# Editing a nanobody against YbaQ

The target was YbaQ, a putative helix-turn-helix transcriptional regulator from Acetobacteraceae. The starting design, a 115-residue nanobody, had no well-defined position on it. All structures and effects on binding described here were computed, and none was tested experimentally.

Target sequence: MPRDRHRCPTHPGELLRLDVIPAGFKETSEIAQAPGISCPHLHEILATRKPITPELAERLGQLLGNGPDLWIRMQAAHDDWQAAHPGIP

Starting nanobody: QVQLVESGGGLVQAGGSLRLSCAASGFTSDDYFLYWYRQAPGKEREWVAAIVMYNGKTEYADSVKGRFTISRDNAKNTVYLQMNSLKPEDTAVYYCYVLSEDRYWGQGTQVTVSA

Modelled complex:
């Protein structure tokens, strides 16, 4: 399906939960066991209730081998939309 | 401006091969994930294969493992899906999908495998 460009960018926790983890690059359990990643914090991010912090971005980048920048950009895109559209979930 | 253009689809006999291409442009770096999805008529879209562009790590759905191979040409910002030993159940529209700061989909290319 073509992307709907009029919608809010997807929260990076949803992208991680629905796109990255199911493709088998890393299991949720492997992410939760990584040094410096809290299992409750990870669950809050996957539930889209908390942002990916710079610290988590670094850990994900190390685990997946792509560095922190993608994770930071995902969160920034979501945050920029929210700032431009206050009161829209 | 991000653009994804798939090509290489067509009609092929069972047991044959095709190579799909996804040309990606408008991305400022190669730290994105690129996926192939497919959707057969009347069915849900299903994941086929993926590559982490930064380091080249690949993963495949069980239904295509050993038959399909994803590869890339970073100089051309193009990712390929080599499809061998094709079966009629591989018939679908194949979509290039990029996960970067958000989700980006291509328009799709039709693959038809006749018995």
């Amino acid at each position: 399906m073509p992307r709907d460009r009029h919608r809010c960018p997807t929260h990076p926790g949803e992208l991680l939960r629905l796109d990255v983890i199911p493709a088998g690059f890393k299991e949720t359990s492997e992410i939760a066991q990584a040094p410096g990643i809290s299992c409750p914090h990870l669950h809050e991010i996957l539930a889209t209730r908390k942002p990916i912090t710079p610290e988590l971005a670094e850990r994900l980048g190390q685990l997946l081998g792509n560095g922190p920048d993608l994770w930071i950009r995902m969160q920034a895109a979501h945050d920029d939309w929210q700032a431009a559209h206050p009161g829209i979930p | 401006q991000v653009q994804l253009v798939e090509s290489g689809g067509g009609l092929v006999q069972a047991g044959g091969s095709l190579r799909l291409s996804c040309a990606a442009s408008g991305f400022t770096s190669d730290d994105y994930f690129l996926y192939w999805y497919r959707q057969a008529p009347g069915k849900e879209r299903e994941w086929v294969a993926a590559i982490v562009m930064y380091n080249g790590k690949t993963e495949y759905a069980d239904s295509v493992k050993g038959r399909f191979t994803i590869s890339r040409d970073n100089a051309k910002n193009t990712v390929y899906l080599q499809m061998n030993s094709l079966k009629p159940e591989d018939t679908a529209v194949y979509y290039c999908y990029v996960l970067s700061e958000d989700r980006y989909w291509g328009q799709g290319t039709q693959v038809t495998v006749s018995a």

Residues are numbered sequentially along each chain, without an antibody numbering scheme. Each variant was built from and compared with the reference, the best design up to that point.

## 1. Asp102→Ile

Asp102→Ile, in CDR3, was predicted to make little difference to binding. It exchanged a negative charge for a branched hydrocarbon, but neither version settled on the target, so no contacts could be assigned. The starting design remained the reference.

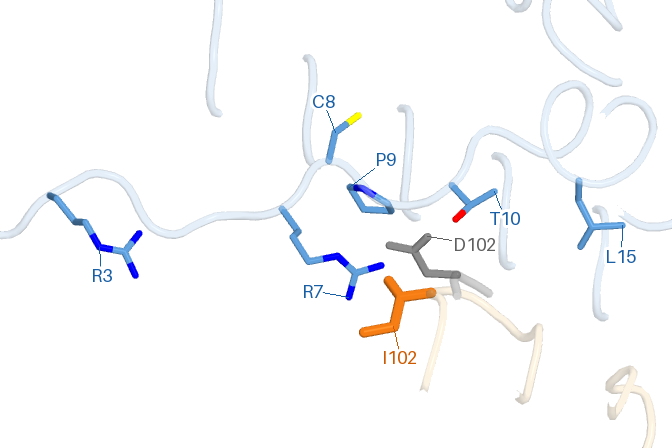
Asp102→Ile near target Arg3, Pro9, Thr10 and Leu15, with the old side chain in gray, the new one in orange and target residues in blue. Each close-up shows one of several predicted models, with close polar atoms joined by dashes; only those that persist from model to model count as bonds in the text.

## 2. Tyr35→Arg

According to the model, binding after Tyr35→Arg in CDR1 stayed about level with the reference. The nanobody's placement was as uncertain with the positive side chain as with the aromatic one, and the edit was dropped.

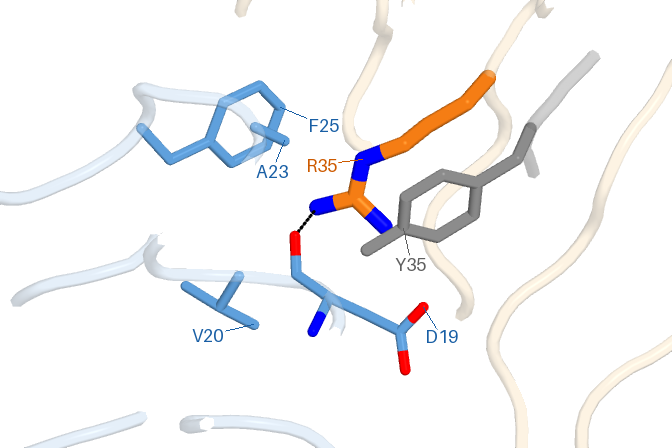
Tyr35→Arg with target Asp19, Val20, Ala23 and Phe25.

## 3. Phe33→Met

Following Phe33→Met, also in CDR1, the complex showed essentially unchanged predicted binding. A flexible hydrophobic chain replaced a rigid ring, again without a reliable binding orientation. Phe33 was retained.

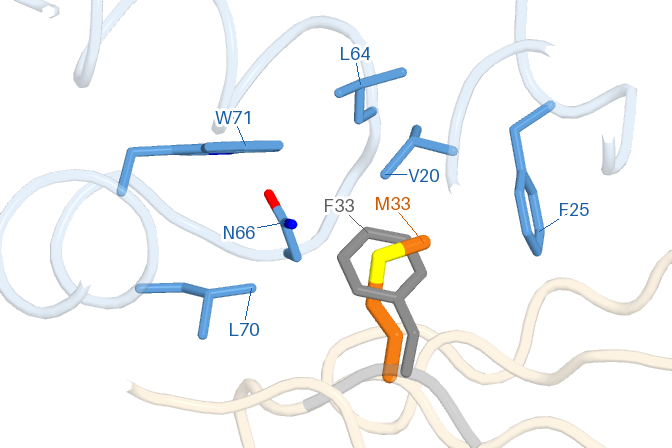
Phe33→Met with target Val20, Phe25, Asn66 and Trp71.

## 4. Tyr54→Ser

Benchmarked against the reference, the CDR2 variant Tyr54→Ser ranked higher for predicted binding. The nanobody now took up a defined position, with Ser54 hydrogen-bonded to the backbone of target Gly65. A small polar residue may have let CDR2 approach this target loop more closely than the bulky ring had. The variant became the reference.

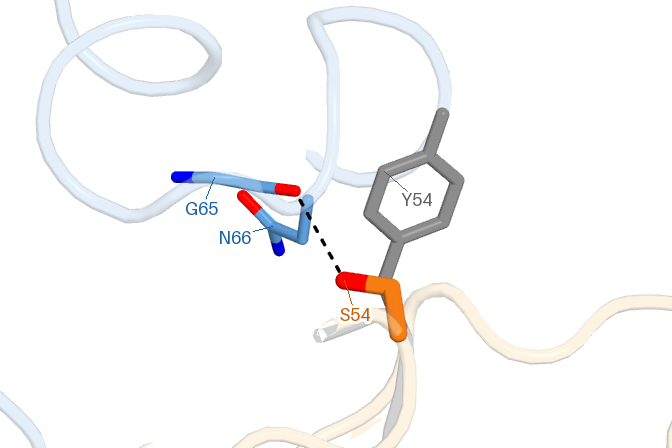
Tyr54→Ser with target Gly65 and Asn66.

## 5. Ser100→Phe

The predicted affinity conferred by Ser100→Phe in CDR3 exceeded that of the reference. Serine had only grazed target Leu15, Leu70, Arg73 and Met74, whereas phenylalanine packed against Arg73. Binder Glu101 also came to rest on target Ala77, and binder Asp31 exchanged its packing and backbone hydrogen bond at target Asn66 for a side-chain hydrogen bond, losing contact with target Leu70.

Aromatic rings often lie well against arginine, which may have helped in this particular arrangement. The edit was carried forward.

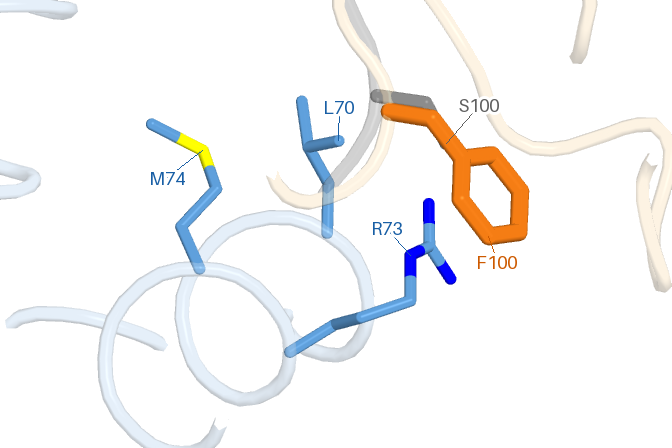
Ser100→Phe with target Leu70, Arg73 and Met74.

## 6. Tyr104→Ala

Tyr104→Ala, at the end of CDR3, was expected to impair binding. Tyrosine had packed against target Arg3, while alanine made no lasting contact. Binder Asp102 also lost its hydrogen bond to the backbone of target Thr10, and binder Glu101 left target Ala77, suggesting that the ring had helped position the loop. Tyr104 was kept.

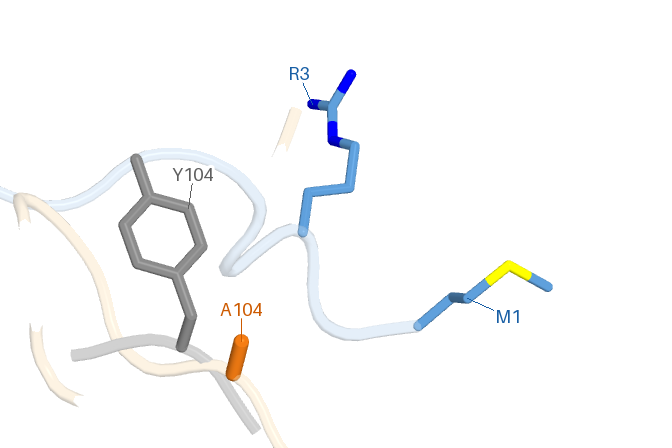
Tyr104→Ala with target Met1 and Arg3.

## 7. Val52→Asn and Leu99→Pro

With Val52→Asn in CDR2 and Leu99→Pro in CDR3, modeled binding moved sharply upward. Asn52 preserved valine's packing on target Phe25 and added hydrogen bonds to target Asn66 and the Leu64 backbone. Pro99 preserved leucine's contact with target Leu15 and also met Asp19. Binder Tyr35 gained a hydrogen bond to the backbone of target Val20, and binder Asp31 returned to target Leu70.

The amide supplied polar partners for a target loop, and proline may have stiffened CDR3 in a useful shape. Because the edits came together, neither could be credited alone. Both entered the reference.

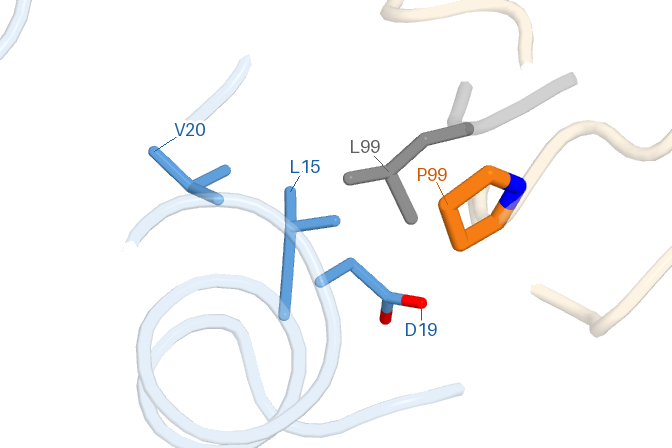
Leu99→Pro with target Leu15, Asp19 and Val20.

## 8. Asp31→Arg

Following Asp31→Arg in CDR1, the complex showed greatly impaired predicted binding. Aspartate had formed a salt bridge with target Arg73, packed and hydrogen-bonded at Leu70, and bonded through its backbone to Asn66. Arginine engaged only Asn66, and binder Phe33 lost its packing on target Asn66 and Trp71.

Reversing the charge beside Arg73 likely disturbed CDR1, and a new salt bridge from binder Glu101 to that arginine evidently did not compensate. Asp31 stayed.

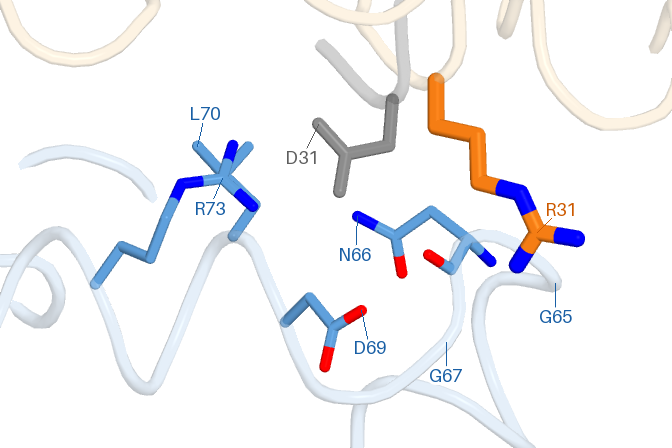
Asp31→Arg with target Asn66, Asp69, Leu70 and Arg73.

## 9. Tyr35→Leu

Against the reference, the CDR1 variant Tyr35→Leu ranked lower for predicted binding. Tyrosine had packed on target Asp19 and hydrogen-bonded to the backbone of Asp19 and Val20. Leucine, shorter and without a hydroxyl, merely brushed Asp19. The site appeared to favor tyrosine's combination of reach, flat surface and polar tip, and the edit was discarded.

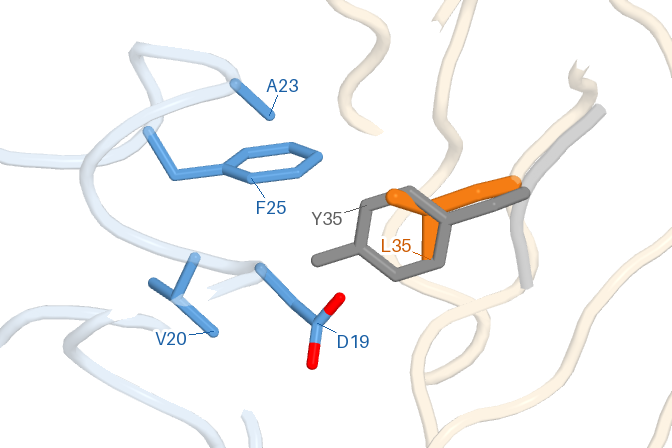
Tyr35→Leu with target Asp19, Val20, Ala23 and Phe25.

## 10. Ser29→Thr

The predicted affinity with Ser29→Thr in CDR1 roughly equaled that of the reference. Serine had hydrogen-bonded to target Arg73, whereas threonine, despite its own hydroxyl, held no consistent contact. The serine's bond therefore seemed dispensable, perhaps because binder Asp31 already paired with that arginine. The reference was unchanged.

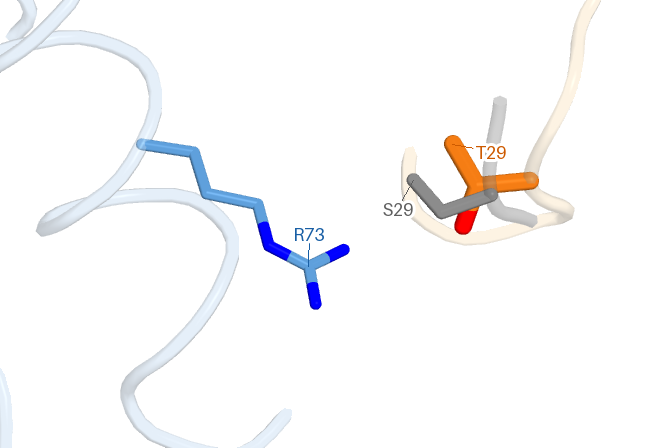
Ser29→Thr with target Arg73.

## 11. Asn52→Ile

Asn52→Ile in CDR2 left computed binding about the same. Isoleucine gave up the hydrogen bonds to target Leu64 and Asn66, but still packed on Phe25 and now on Leu64 too. Binder Asn55 and Lys57 gained hydrogen bonds to the backbone of target Gly65 and Leu64, respectively.

Extra packing and these neighboring bonds may have offset the loss. The amide was apparently not essential, although Asn52 remained in the reference.

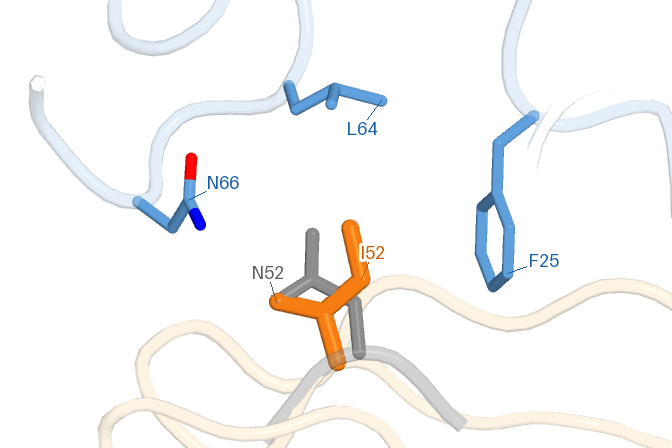
Asn52→Ile with target Phe25, Leu64 and Asn66.

## 12. Tyr97→Gly

In the model, binding fell steeply after Tyr97→Gly at the base of CDR3. Tyrosine had both packed against and hydrogen-bonded to target Asp19, and glycine had no side chain to do either. Binder Tyr37 picked up a bond to Asp19, but binder Arg103 lost its salt bridge with target Glu14. Removing the ring probably left a gap and may also have loosened the loop. Tyr97 was retained.

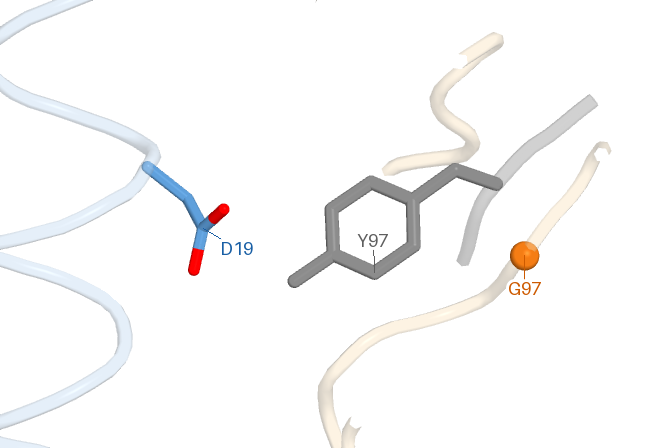
Tyr97→Gly with target Asp19.

## 13. Phe33→Met

Following Phe33→Met in CDR1, now made in the docked reference, the complex showed much weaker predicted binding. Phenylalanine had packed among target Val20, Phe25, Asn66 and Trp71, of which methionine kept only Asn66. The nanobody shifted, and its Asp31 lost hydrogen bonds to target Asn66 and Leu70 and came close to the like charge of target Asp69.

The rigid ring seemed to seat the binder in this largely hydrophobic patch. The same edit had looked neutral in variant 3, presumably because there was no settled interface to disrupt. It was again dropped.

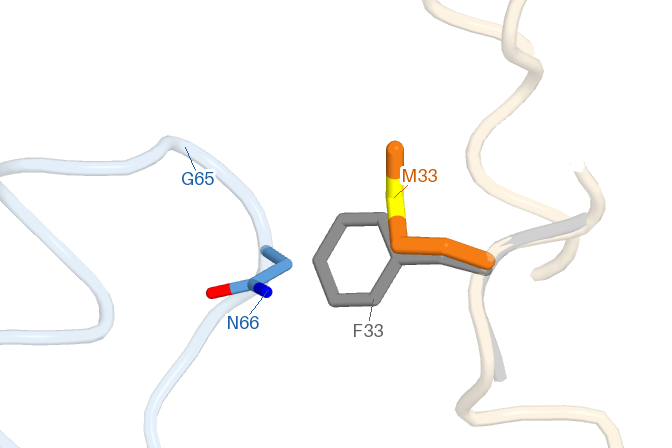
Phe33→Met with target Gly65 and Asn66, the old binder superimposed on the new pose.

## 14. Tyr35→Arg

Compared with the docked reference, the CDR1 variant Tyr35→Arg ranked far lower for predicted binding. Arginine still packed on target Asp19, bonded to the backbone of Leu18 and Asp19 instead of Asp19 and Val20, and added a salt bridge to Asp19.

These contacts did not explain so large a loss. Together with the leucine variant, the result suggested a preference for tyrosine's shape, which could not have shown in the unsettled complex of variant 2. Tyr35 stayed.

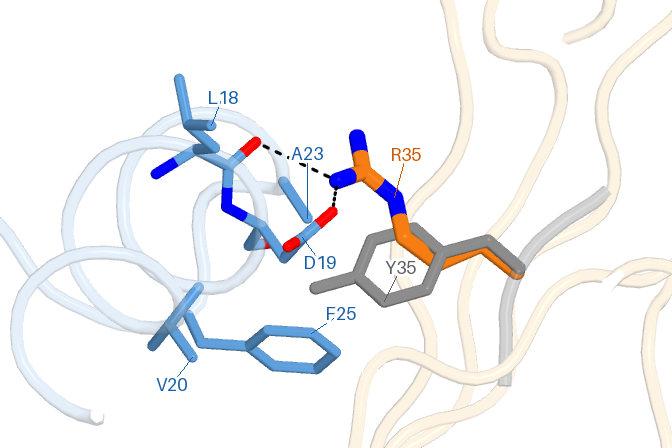
Tyr35→Arg with target Leu18, Asp19, Val20 and Phe25.

## 15. Asp31→Glu

The predicted affinity conferred by Asp31→Glu in CDR1 trailed that of the reference. Glutamate kept the salt bridge with target Arg73, the packing on Leu70 and the bond to Asn66, but lost the hydrogen bond to the Leu70 backbone. Binder Phe33 also parted from target Trp71.

Preserving the charge cost less than reversing it, yet the additional methylene seemed to spoil the fit. Asp31 was kept.

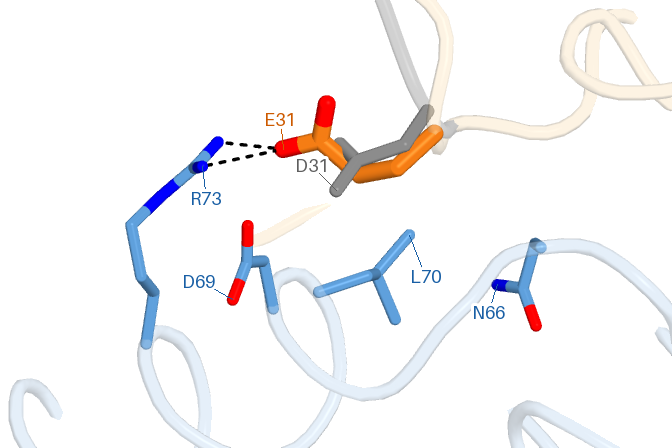
Asp31→Glu with target Asn66, Asp69, Leu70 and Arg73.

## 16. Phe100→Ser

Phe100→Ser in CDR3 was predicted to improve binding. In the reference, phenylalanine had packed on target Leu70 and bonded through its backbone to Thr10. Serine only skimmed target Thr10, Leu70, Arg73 and Met74, but neighboring binder Glu101 gained packing and a salt bridge with Arg73.

This reversed the edit of variant 5, so neither residue was preferable in every setting. With Asn52 and Pro99 in place, the ring no longer lay on Arg73, and removing it may have given Glu101 access. The variant became the reference.

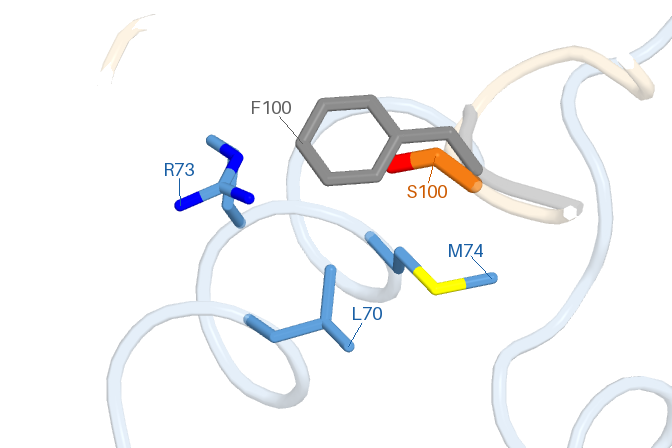
Phe100→Ser with target Leu70, Arg73 and Met74.

## The resulting design

Variant 16 was the best design overall, with a confidently modeled interface and far stronger predicted binding than the start. It differed from the starting nanobody by Val52→Asn, Tyr54→Ser and Leu99→Pro.

Final nanobody: QVQLVESGGGLVQAGGSLRLSCAASGFTSDDYFLYWYRQAPGKEREWVAAINMSNGKTEYADSVKGRFTISRDNAKNTVYLQMNSLKPEDTAVYYCYVPSEDRYWGQGTQVTVSA

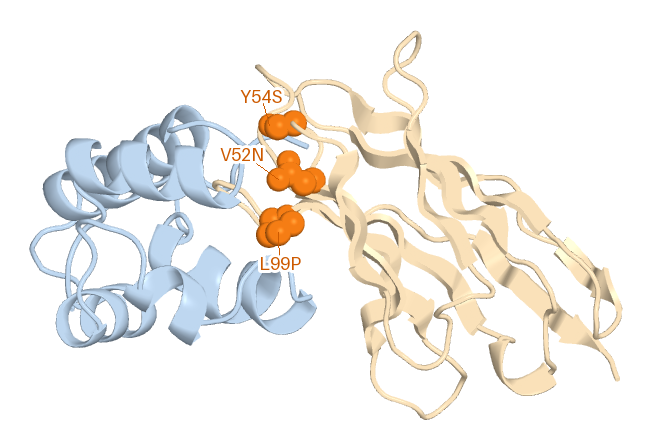
The final complex, with the target in pale blue, the binder in pale orange and side chains that differ from the start as orange spheres.

## What the target wants from a binder

The predictions favored aromatic residues at the core of the interface. Binder Phe33 lay against target Val20, Phe25 and Asn66, while binder Tyr35 and Tyr97 combined packing with hydrogen bonds around target Asp19. Tyrosine was also preferred to alanine at binder position 104, though it was not among the final contacts.

Complementary charges flanked this core. Target Arg73 paired with binder Glu101 and Asp31, where the short acid was favored, and target Glu14 and Asp19 paired with binder Arg103. In CDR2, the models favored a small serine at 54 and accepted asparagine or isoleucine at 52, against target Phe25. Pro99 was favored together with Asn52, and in that setting serine was preferred at 100.

The predictions argued against a positive or longer side chain at 31, against methionine at 33, and against removing the tyrosine at 35 or 97, even when, as at 35, the replacement offered a salt bridge.